# Fitting a helical minibinder to RsfS

How do you cover a greasy patch while satisfying the charges around it? That is the problem at this site on the bacterial ribosomal silencing factor RsfS, where aromatic and aliphatic side chains lie among carboxylates that are costly to bury without a partner.

Target sequence: MKTIDKAKLCLRVVGERKAISPVLLEIGKLSSITDYFLVASGNSSRQVQAIVRHVSTQLKNNGFRLYGIEGEQEGHWVLMDYGDVVIHIFYQPFREFYDIEGLWVEAPRIHPAAPEETESEQ

Starting binder, 67 residues: EEEEEEEERRLYVRAARRLIDLALAGADPATAAEAFLEFIEENRDKFSPRTRRVLTALFLRILDRLQ

Folding the sequences together gives this model.
Amino acid sequence: MKTIDKAKLCLRVVGERKAISPVLLEIGKLSSITDYFLVASGNSSRQVQAIVRHVSTQLKNNGFRLYGIEGEQEGHWVLMDYGDVVIHIFYQPFREFYDIEGLWVEAPRIHPAAPEETESEQ
Amino acid sequence: EEEEEEEERRLYVRAARRLIDLALAGADPATAAEAFLEFIEENRDKFSPRTRRVLTALFLRILDRLQ
Repeated sequence: MKTIDKAKLCLRVVGERKAISPVLLEIGKLSSITDYFLVASGNSSRQVQAIVRHVSTQLKNNGFRLYGIEGEQEGHWVLMDYGDVVIHIFYQPFREFYDIEGLWVEAPRIHPAAPEETESEQ
Repeated sequence: EEEEEEEERRLYVRAARRLIDLALAGADPATAAEAFLEFIEENRDKFSPRTRRVLTALFLRILDRLQ
């Protein structure tokens, strides 16, 4: 319901497919484009496509509307428009080269929570 | 006057599509680059200065990689 909760869900969902270095950028503090960018990457075009498919399924199951998707066929740079959250999934070398995060250095970052270590402490 | 206008998000996504196409251009990056520049110019006043600066910087980085 709240945009921040939707954004954090997206962050968790990409992590479920071992996305590399997922991060939220709080774009809405700087621009009217959207409230959050989620940026993450995969080790291959196939992993990028798998992450994209998983995100699509999970967000649909949570009732979130996909307004548009670009670049999925190639799996090099995929944009998923969920309205107040815009998701960028890159094949890792493209992320490093284009450095979209560096164009938004002033946007506050939200990183995924550290893995929980208590589930098997006993 | 009409209050219905295209949201900056939709314009960003349409510009980004052209950048994604440019990044994948095989034999004809010049045509893809021209399509992006034309789209930016046609919509110049609908982008905030920051958004235009970001899209332009991405464009230049993509061109630099294609060399």

All structures and effects on binding here are computed, not measured. Each step modifies the best design so far, called the template. Replaced residues always belong to the binder, and the partners they touch belong to the target.

## 1. Positions 8, 24, 58 and 64

We begin with aspartate in place of Glu8, arginine in place of Leu24, phenylalanine in place of Leu58 and glutamate in place of Asp64. Glu8 hydrogen-bonds to Ser32, Leu24 touches Glu74 and His76, Leu58 meets Ile100 and Leu103, and Asp64 grazes Phe97.

When these are applied, predicted binding weakens sharply. Phe58 adds contact with Trp77 and Tyr98, but binder Arg50 loses Trp104 and its salt bridge to Glu106. The larger ring may shift helix 3.

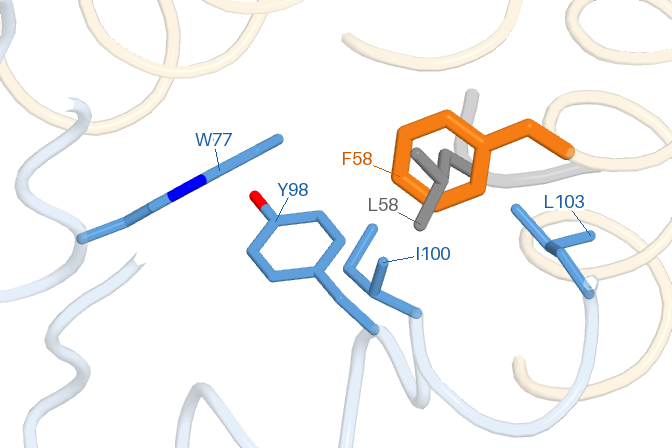
Phenylalanine in place of Leu58 near Trp77, Tyr98, Ile100 and Leu103, with the old side chain gray, the new one orange and target residues blue. Throughout, dashed lines are the polar contacts of just the one model drawn; the description keeps to bonds found in a majority of the models.

## 2. Positions 8, 57, 61 and 65

Next come methionine in place of Glu8, tyrosine in place of Ala57, glutamate in place of Arg61 and leucine in place of Arg65. Ala57 touches Leu103, Arg61 pairs with Asp99, and Arg65 lies along Phe94, Phe97 and Tyr98.

The predicted outcome is a large loss of binding, with no reliable placement. Glu61 plausibly turns attraction to Asp99 into repulsion.

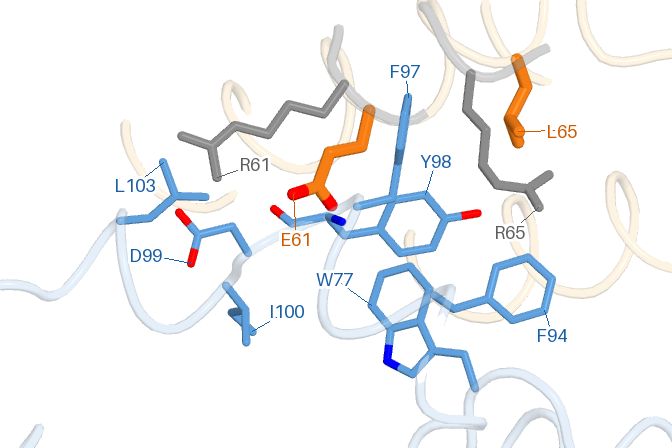
Glutamate at 61 and leucine at 65, overlaid on the template's pose near Phe97, Tyr98 and Asp99.

## 3. Positions 8, 19, 20 and 65

This step puts tryptophan in place of both Glu8 and Ile20, methionine in place of Leu19 and isoleucine in place of Arg65. Leu19 and Ile20 both rest against Trp77.

Once these are introduced, the design is expected to be a much weaker binder. Its position is uncertain, though crowding by the bulky indoles is one possible cause.

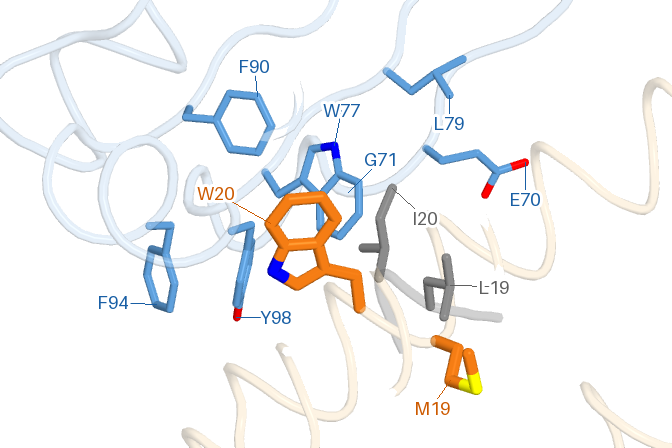
Tryptophan at 20 and methionine at 19, overlaid on the template's pose near Glu70, Trp77 and Leu79.

## 4. Positions 58 and 65

Here we have tyrosine in place of Leu58, which meets Ile100 and Leu103, and leucine in place of Arg65, which lines Phe94, Phe97 and Tyr98.

Under this pair, predicted affinity drops steeply, and no dependable complex emerges. Like step 1, this suggests that position 58 dislikes rings, although losing Arg65 could be responsible.

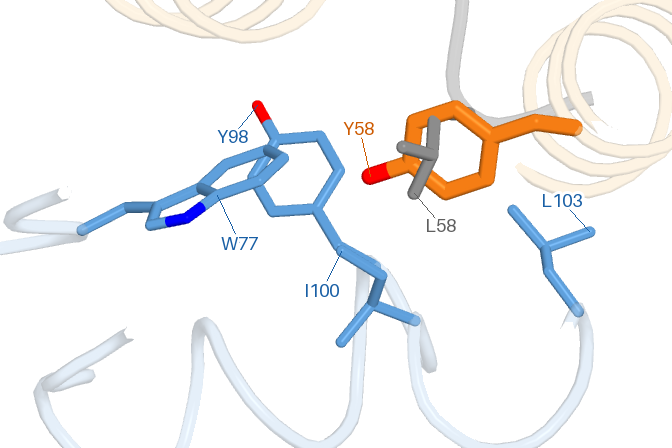
Tyrosine in place of Leu58 near Trp77, Tyr98, Ile100 and Leu103.

## 5. Positions 13, 16, 17 and 54

Now take aspartate in place of Val13, methionine in place of Ala16, glutamine in place of Arg17 and proline in place of Val54. Val13 touches Leu79 and Asp81, Ala16 skims Leu79, Arg17 meets Glu70, and Val54 contacts Leu103 and Trp104.

If these are made, the design should bind far worse. The pose is unresolved, but Asp13 would face another carboxylate, and proline tends to break helices.

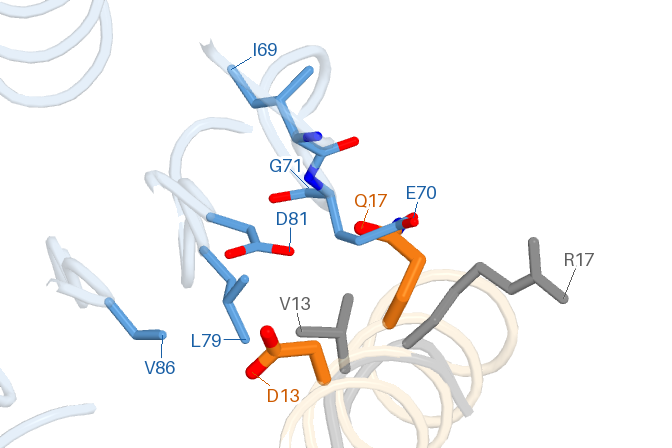
Aspartate at 13 and glutamine at 17, overlaid on the template's pose near Glu70, Leu79 and Asp81.

## 6. Positions 12 and 54

Phenylalanine goes in place of both Tyr12 and Val54. Tyr12 touches Ile33 and Phe37 and hydrogen-bonds to His88, while Val54 sits against Leu103 and Trp104.

With these applied, modelled binding weakens greatly. Phe12 keeps Ile33 and Phe37 but, lacking a hydroxyl, loses His88. Phe54 additionally reaches Ile100. Either the missing hydroxyl or the added bulk could be the cost.

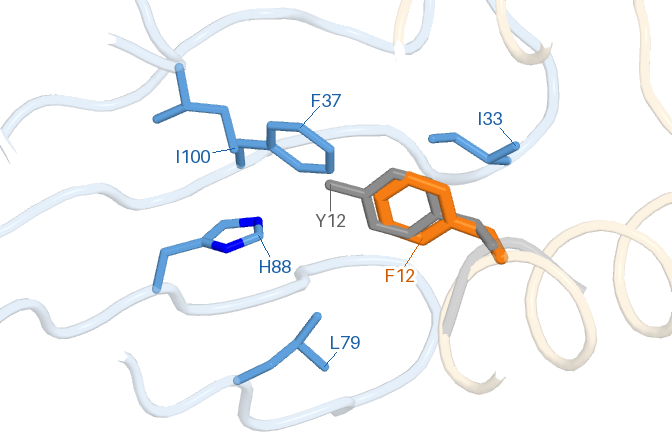
Phenylalanine in place of Tyr12 near Ile33, Phe37 and His88.

## 7. Positions 9, 12, 54 and 65

The replacements are lysine in place of Arg9, arginine in place of Tyr12, tyrosine in place of Val54 and isoleucine in place of Arg65. Arg9 forms a salt bridge with Asp81, beside the patch that Tyr12 covers.

The computed outcome is a major loss of binding, without a trustworthy pose. Arg12 probably fares poorly against nonpolar Ile33 and Phe37.

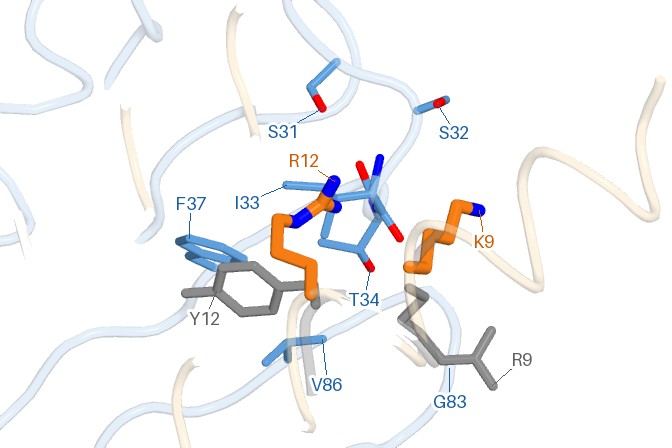
Lysine at 9 and arginine at 12, overlaid on the template's pose near Ile33, Phe37 and Val86.

## 8. Positions 5 and 20

Consider arginine in place of Glu5, a loop residue with no stable partner, and methionine in place of Ile20, which touches Glu70 and Trp77.

Once these are introduced, the design is predicted to be a tighter binder, and it becomes the template. Arg5 forms a salt bridge with Asp35 and hydrogen-bonds to the Ser32 backbone. Met20 keeps the old partners and adds Gly71, though binder Tyr12 loses its hydrogen bond to His88. Better charge matching and a more flexible side chain may both contribute.

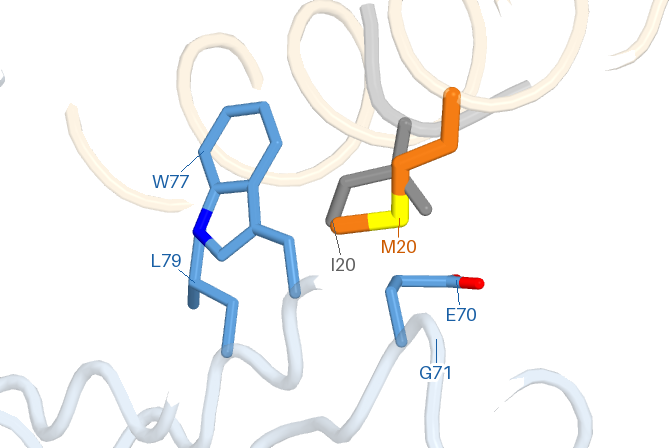
Methionine in place of Ile20 near Glu70, Gly71 and Trp77.

## 9. Positions 9, 48, 50 and 54

This step has isoleucine in place of both Arg9 and Val54, glutamate in place of Ser48 and tyrosine in place of Arg50. Arg9 pairs with Asp81, Arg50 with Glu106, and Ser48 brushes Ser31.

Under these replacements, expected affinity falls a long way. No convincing pose remains, perhaps because both carboxylates lose their polar partners.

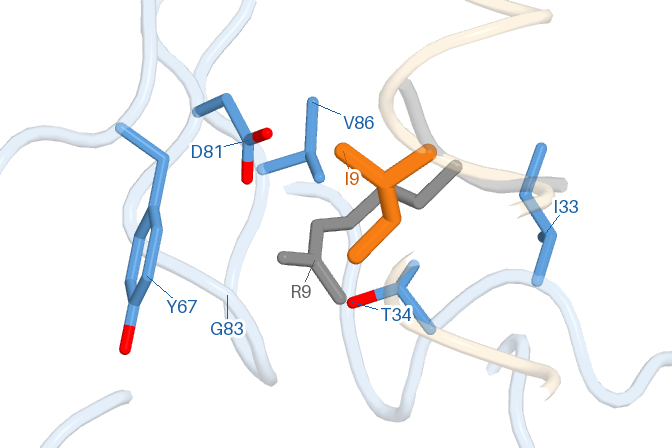
Isoleucine at 9, overlaid on the template's pose near Asp81, Gly83 and Val86.

## 10. Positions 5, 13, 23 and 61

Next are phenylalanine in place of Arg5, alanine in place of Val13, leucine in place of Ala23 and glutamine in place of Arg61. Arg5 pairs with Asp35, Val13 covers Leu79, Ala23 grazes Tyr98, and Arg61 hydrogen-bonds to the backbone of Tyr98 and Asp99.

If these are made, the design is predicted to bind much worse. Its placement is unclear, but removing positive charge probably hurts on this acidic surface.

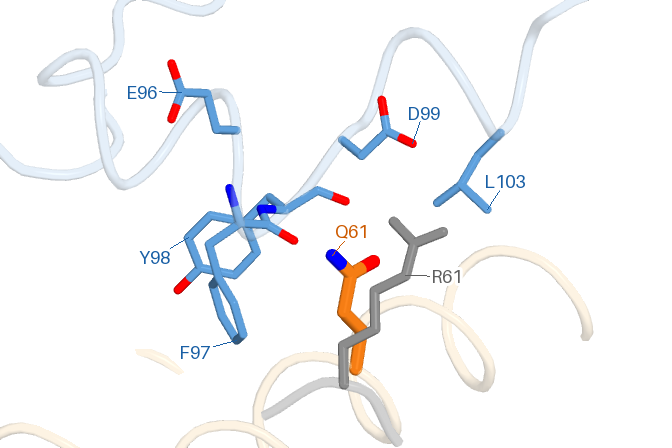
Glutamine at 61, overlaid on the template's pose near Tyr98, Asp99 and Leu103.

## 11. Positions 9 and 50

Tyrosine goes in place of both Arg9 and Arg50, the partners of Asp81 and Glu106.

When this pair is applied, binding should weaken severely, and the binder finds no settled position. Rings cannot replace the salt bridges and may also crowd the interface.

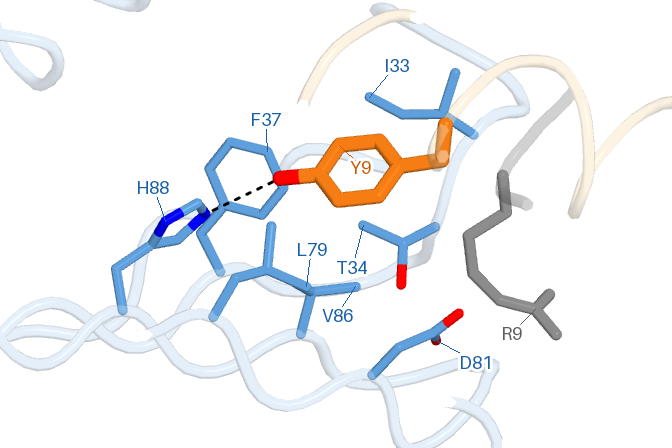
Tyrosine in place of Arg9 near Ile33, Asp81 and Val86.

## 12. Positions 9, 13, 45 and 48

Here we put serine in place of both Arg9 and Asp45, arginine in place of Val13 and aspartate in place of Ser48. Arg9 pairs with Asp81, Val13 touches Leu79 and Asp81, Ser48 skims Ser31, and Asp45 has no lasting contact.

The predicted outcome is a gain in binding, so this becomes the template. Arg13 forms salt bridges with Glu70 and Asp81 and hydrogen-bonds to the Tyr67 backbone. Ser9 hydrogen-bonds to Asp81 and, backbone to backbone, to Ile33. Asp48 hydrogen-bonds to Ser31 and the Ser32 backbone, while Ser45 stays uninvolved.

Arginine seems better placed at 13, between the acids, with small serine letting the helix approach closely. The individual contributions cannot be separated.

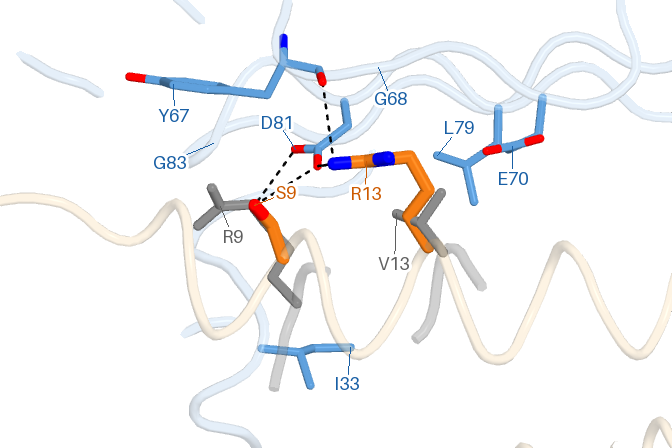
Serine at 9 and arginine at 13 near Ile33, Tyr67, Glu70 and Asp81.

## 13. Positions 5, 9, 17 and 51

Now come asparagine in place of Arg5, tyrosine in place of Ser9, threonine in place of Arg17 and phenylalanine in place of Thr51. In this template Arg5 touches Asp84, Ser9 bonds to Ile33 and Asp81, Arg17 pairs with Glu70, and Thr51 hydrogen-bonds to Ser31.

Once these are introduced, the model predicts a far weaker binder with no clear pose. Rings at 9 and 51 may obstruct the close approach around Ile33.

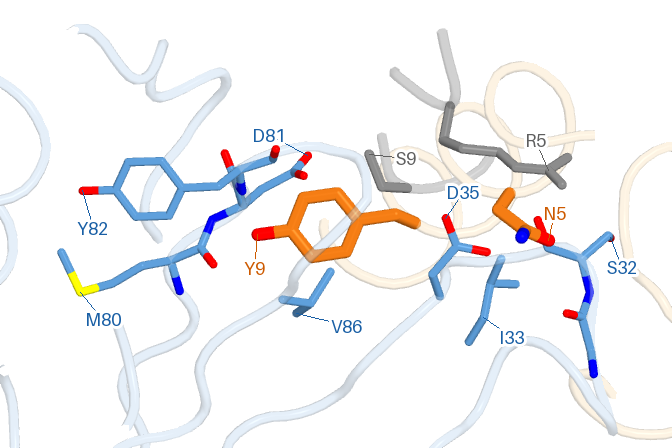
Tyrosine at 9 and asparagine at 5, overlaid on the template's pose near Ile33, Asp35 and Asp81.

## 14. Positions 4, 6, 12 and 65

Take phenylalanine in place of Glu4, arginine in place of Glu6, glutamate in place of Tyr12 and alanine in place of Arg65. Glu6 touches Tyr67, which Glu4 only grazes, and Arg65 meets Phe97. Tyr12 covers Ile33, Phe37, Leu79 and Val86, and again hydrogen-bonds to His88.

Under this set, computed affinity plunges and the pose is indeterminate. Burying Glu12 in that greasy patch is a likely penalty.

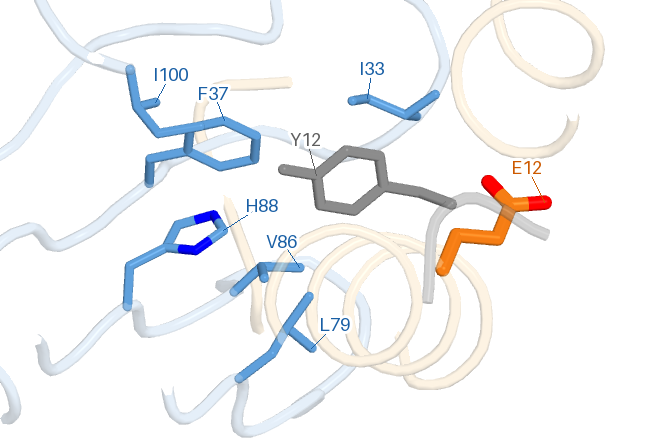
Glutamate at 12, overlaid on the template's pose near Ile33, Phe37, Leu79 and His88.

## 15. Positions 5, 17, 23 and 24

This step uses tyrosine in place of Arg5, histidine in place of Arg17, leucine in place of Ala23 and isoleucine in place of Leu24. The old residues meet Asp84, Glu70, Tyr98 (faintly) and Glu74, respectively.

If these are made, the design should bind far worse. There is no reliable complex to inspect, but acidic partners again lose nearby arginines.

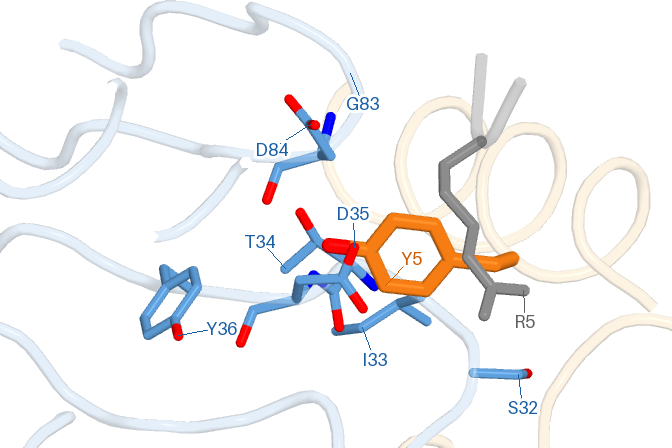
Tyrosine at 5, overlaid on the template's pose near Ser32, Asp35 and Asp84.

## 16. Positions 13 and 17

Here it is glutamate in place of Arg13 and lysine in place of Arg17. Both arginines pair with Glu70, and Arg13 also with Asp81.

With these applied, predicted binding weakens drastically, leaving the placement uncertain. Lysine preserves the charge, so Glu13 between the carboxylates is the likelier cause, echoing Asp13 in step 5.

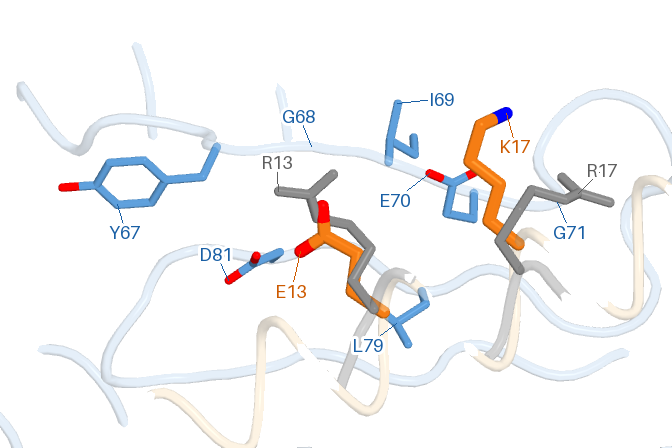
Glutamate at 13 and lysine at 17, overlaid on the template's pose near Glu70, Leu79 and Asp81.

## 17. Positions 13, 45, 48 and 54

Valine in place of Arg13, aspartate in place of Ser45 and serine in place of Asp48 restore starting residues, alongside histidine in place of Val54. Arg13 bridges Glu70 and Asp81, Asp48 bonds to Ser31 and Ser32, Val54 touches Leu103 and Trp104, and Ser45 has no steady partner.

The expected outcome is a loss of binding, though a milder one. Val13 still touches both acids without offsetting their charge, and Ser48 keeps only Ser31. His54 gains a hydrogen bond to Trp104, which apparently does not compensate.

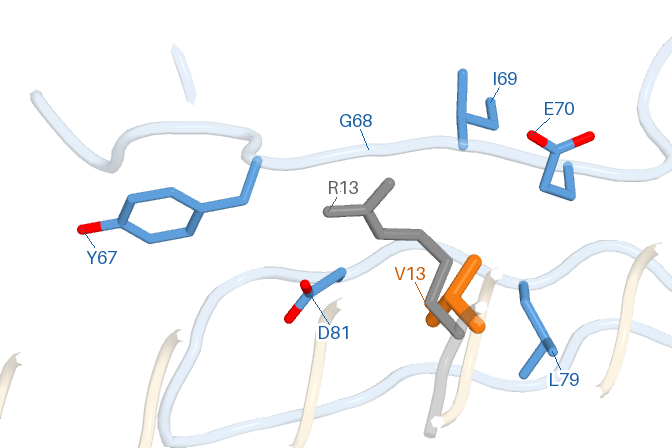
Valine in place of Arg13 near Glu70, Leu79 and Asp81.

## 18. Positions 8, 19, 48 and 50

The replacements are tyrosine in place of Glu8, phenylalanine in place of Leu19, asparagine in place of Asp48 and lysine in place of Arg50. Glu8 touches Ser32 and Ile33, Leu19 meets Trp77, Asp48 bonds to Ser31 and Ser32, and Arg50 engages Trp104 and Glu106.

Once these are introduced, the design is modelled as a much weaker binder. Tyr8 keeps its partners, but Phe19 leaves Trp77, Asn48 loses the hydrogen bonds, and Lys50 retains Glu106 while trading Trp104 for Leu30. These losses probably add up.

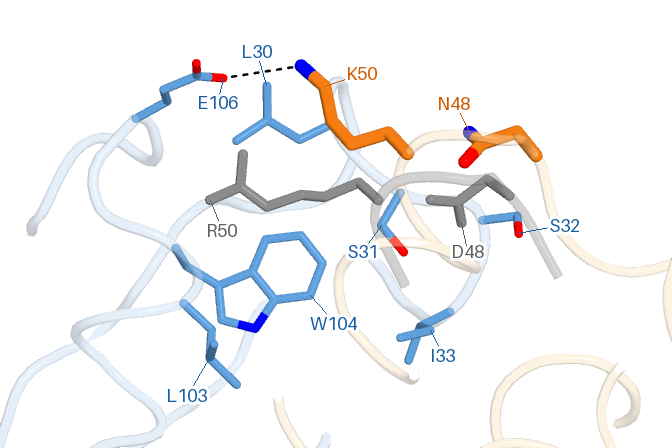
Lysine at 50 and asparagine at 48 near Ser31, Ser32, Trp104 and Glu106.

## What RsfS wants from a binder

The best design comes from step 12 and carries Arg5, Ser9, Arg13, Met20, Ser45 and Asp48. Its interface is confidently modelled, and it is predicted to bind far better than the start.

Final sequence: EEEEREEESRLYRRAARRLMDLALAGADPATAAEAFLEFIEENRSKFDPRTRRVLTALFLRILDRLQ

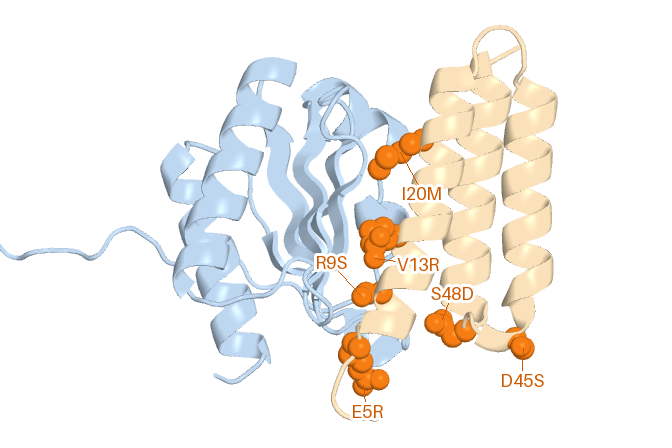
The final complex, with the target pale blue, the binder pale orange and side chains that differ from the start as orange spheres.

On binder helix 1, the predictions favor arginines at 13 and 17 facing the target's Glu70 and Asp81, with a small polar residue at 9 once Arg13 is present. They also favor Tyr12 on the patch around Phe37 and His88, and Leu19 and Met20 against Trp77. In the loops, they prefer Arg5 near the target's aspartates and Asp48 beside Ser31 and Ser32.

On helix 3, they favor compact hydrophobics at 54 and 58 against the target's Leu103, flanked by arginines at 50, 61 and 65, which combine long nonpolar stems with positive charge.

They disfavor acids at binder positions 13 and 61, charges at 12, and rings at 9, 54 and 58. Because every replacement is tested alongside others, each preference remains an inference.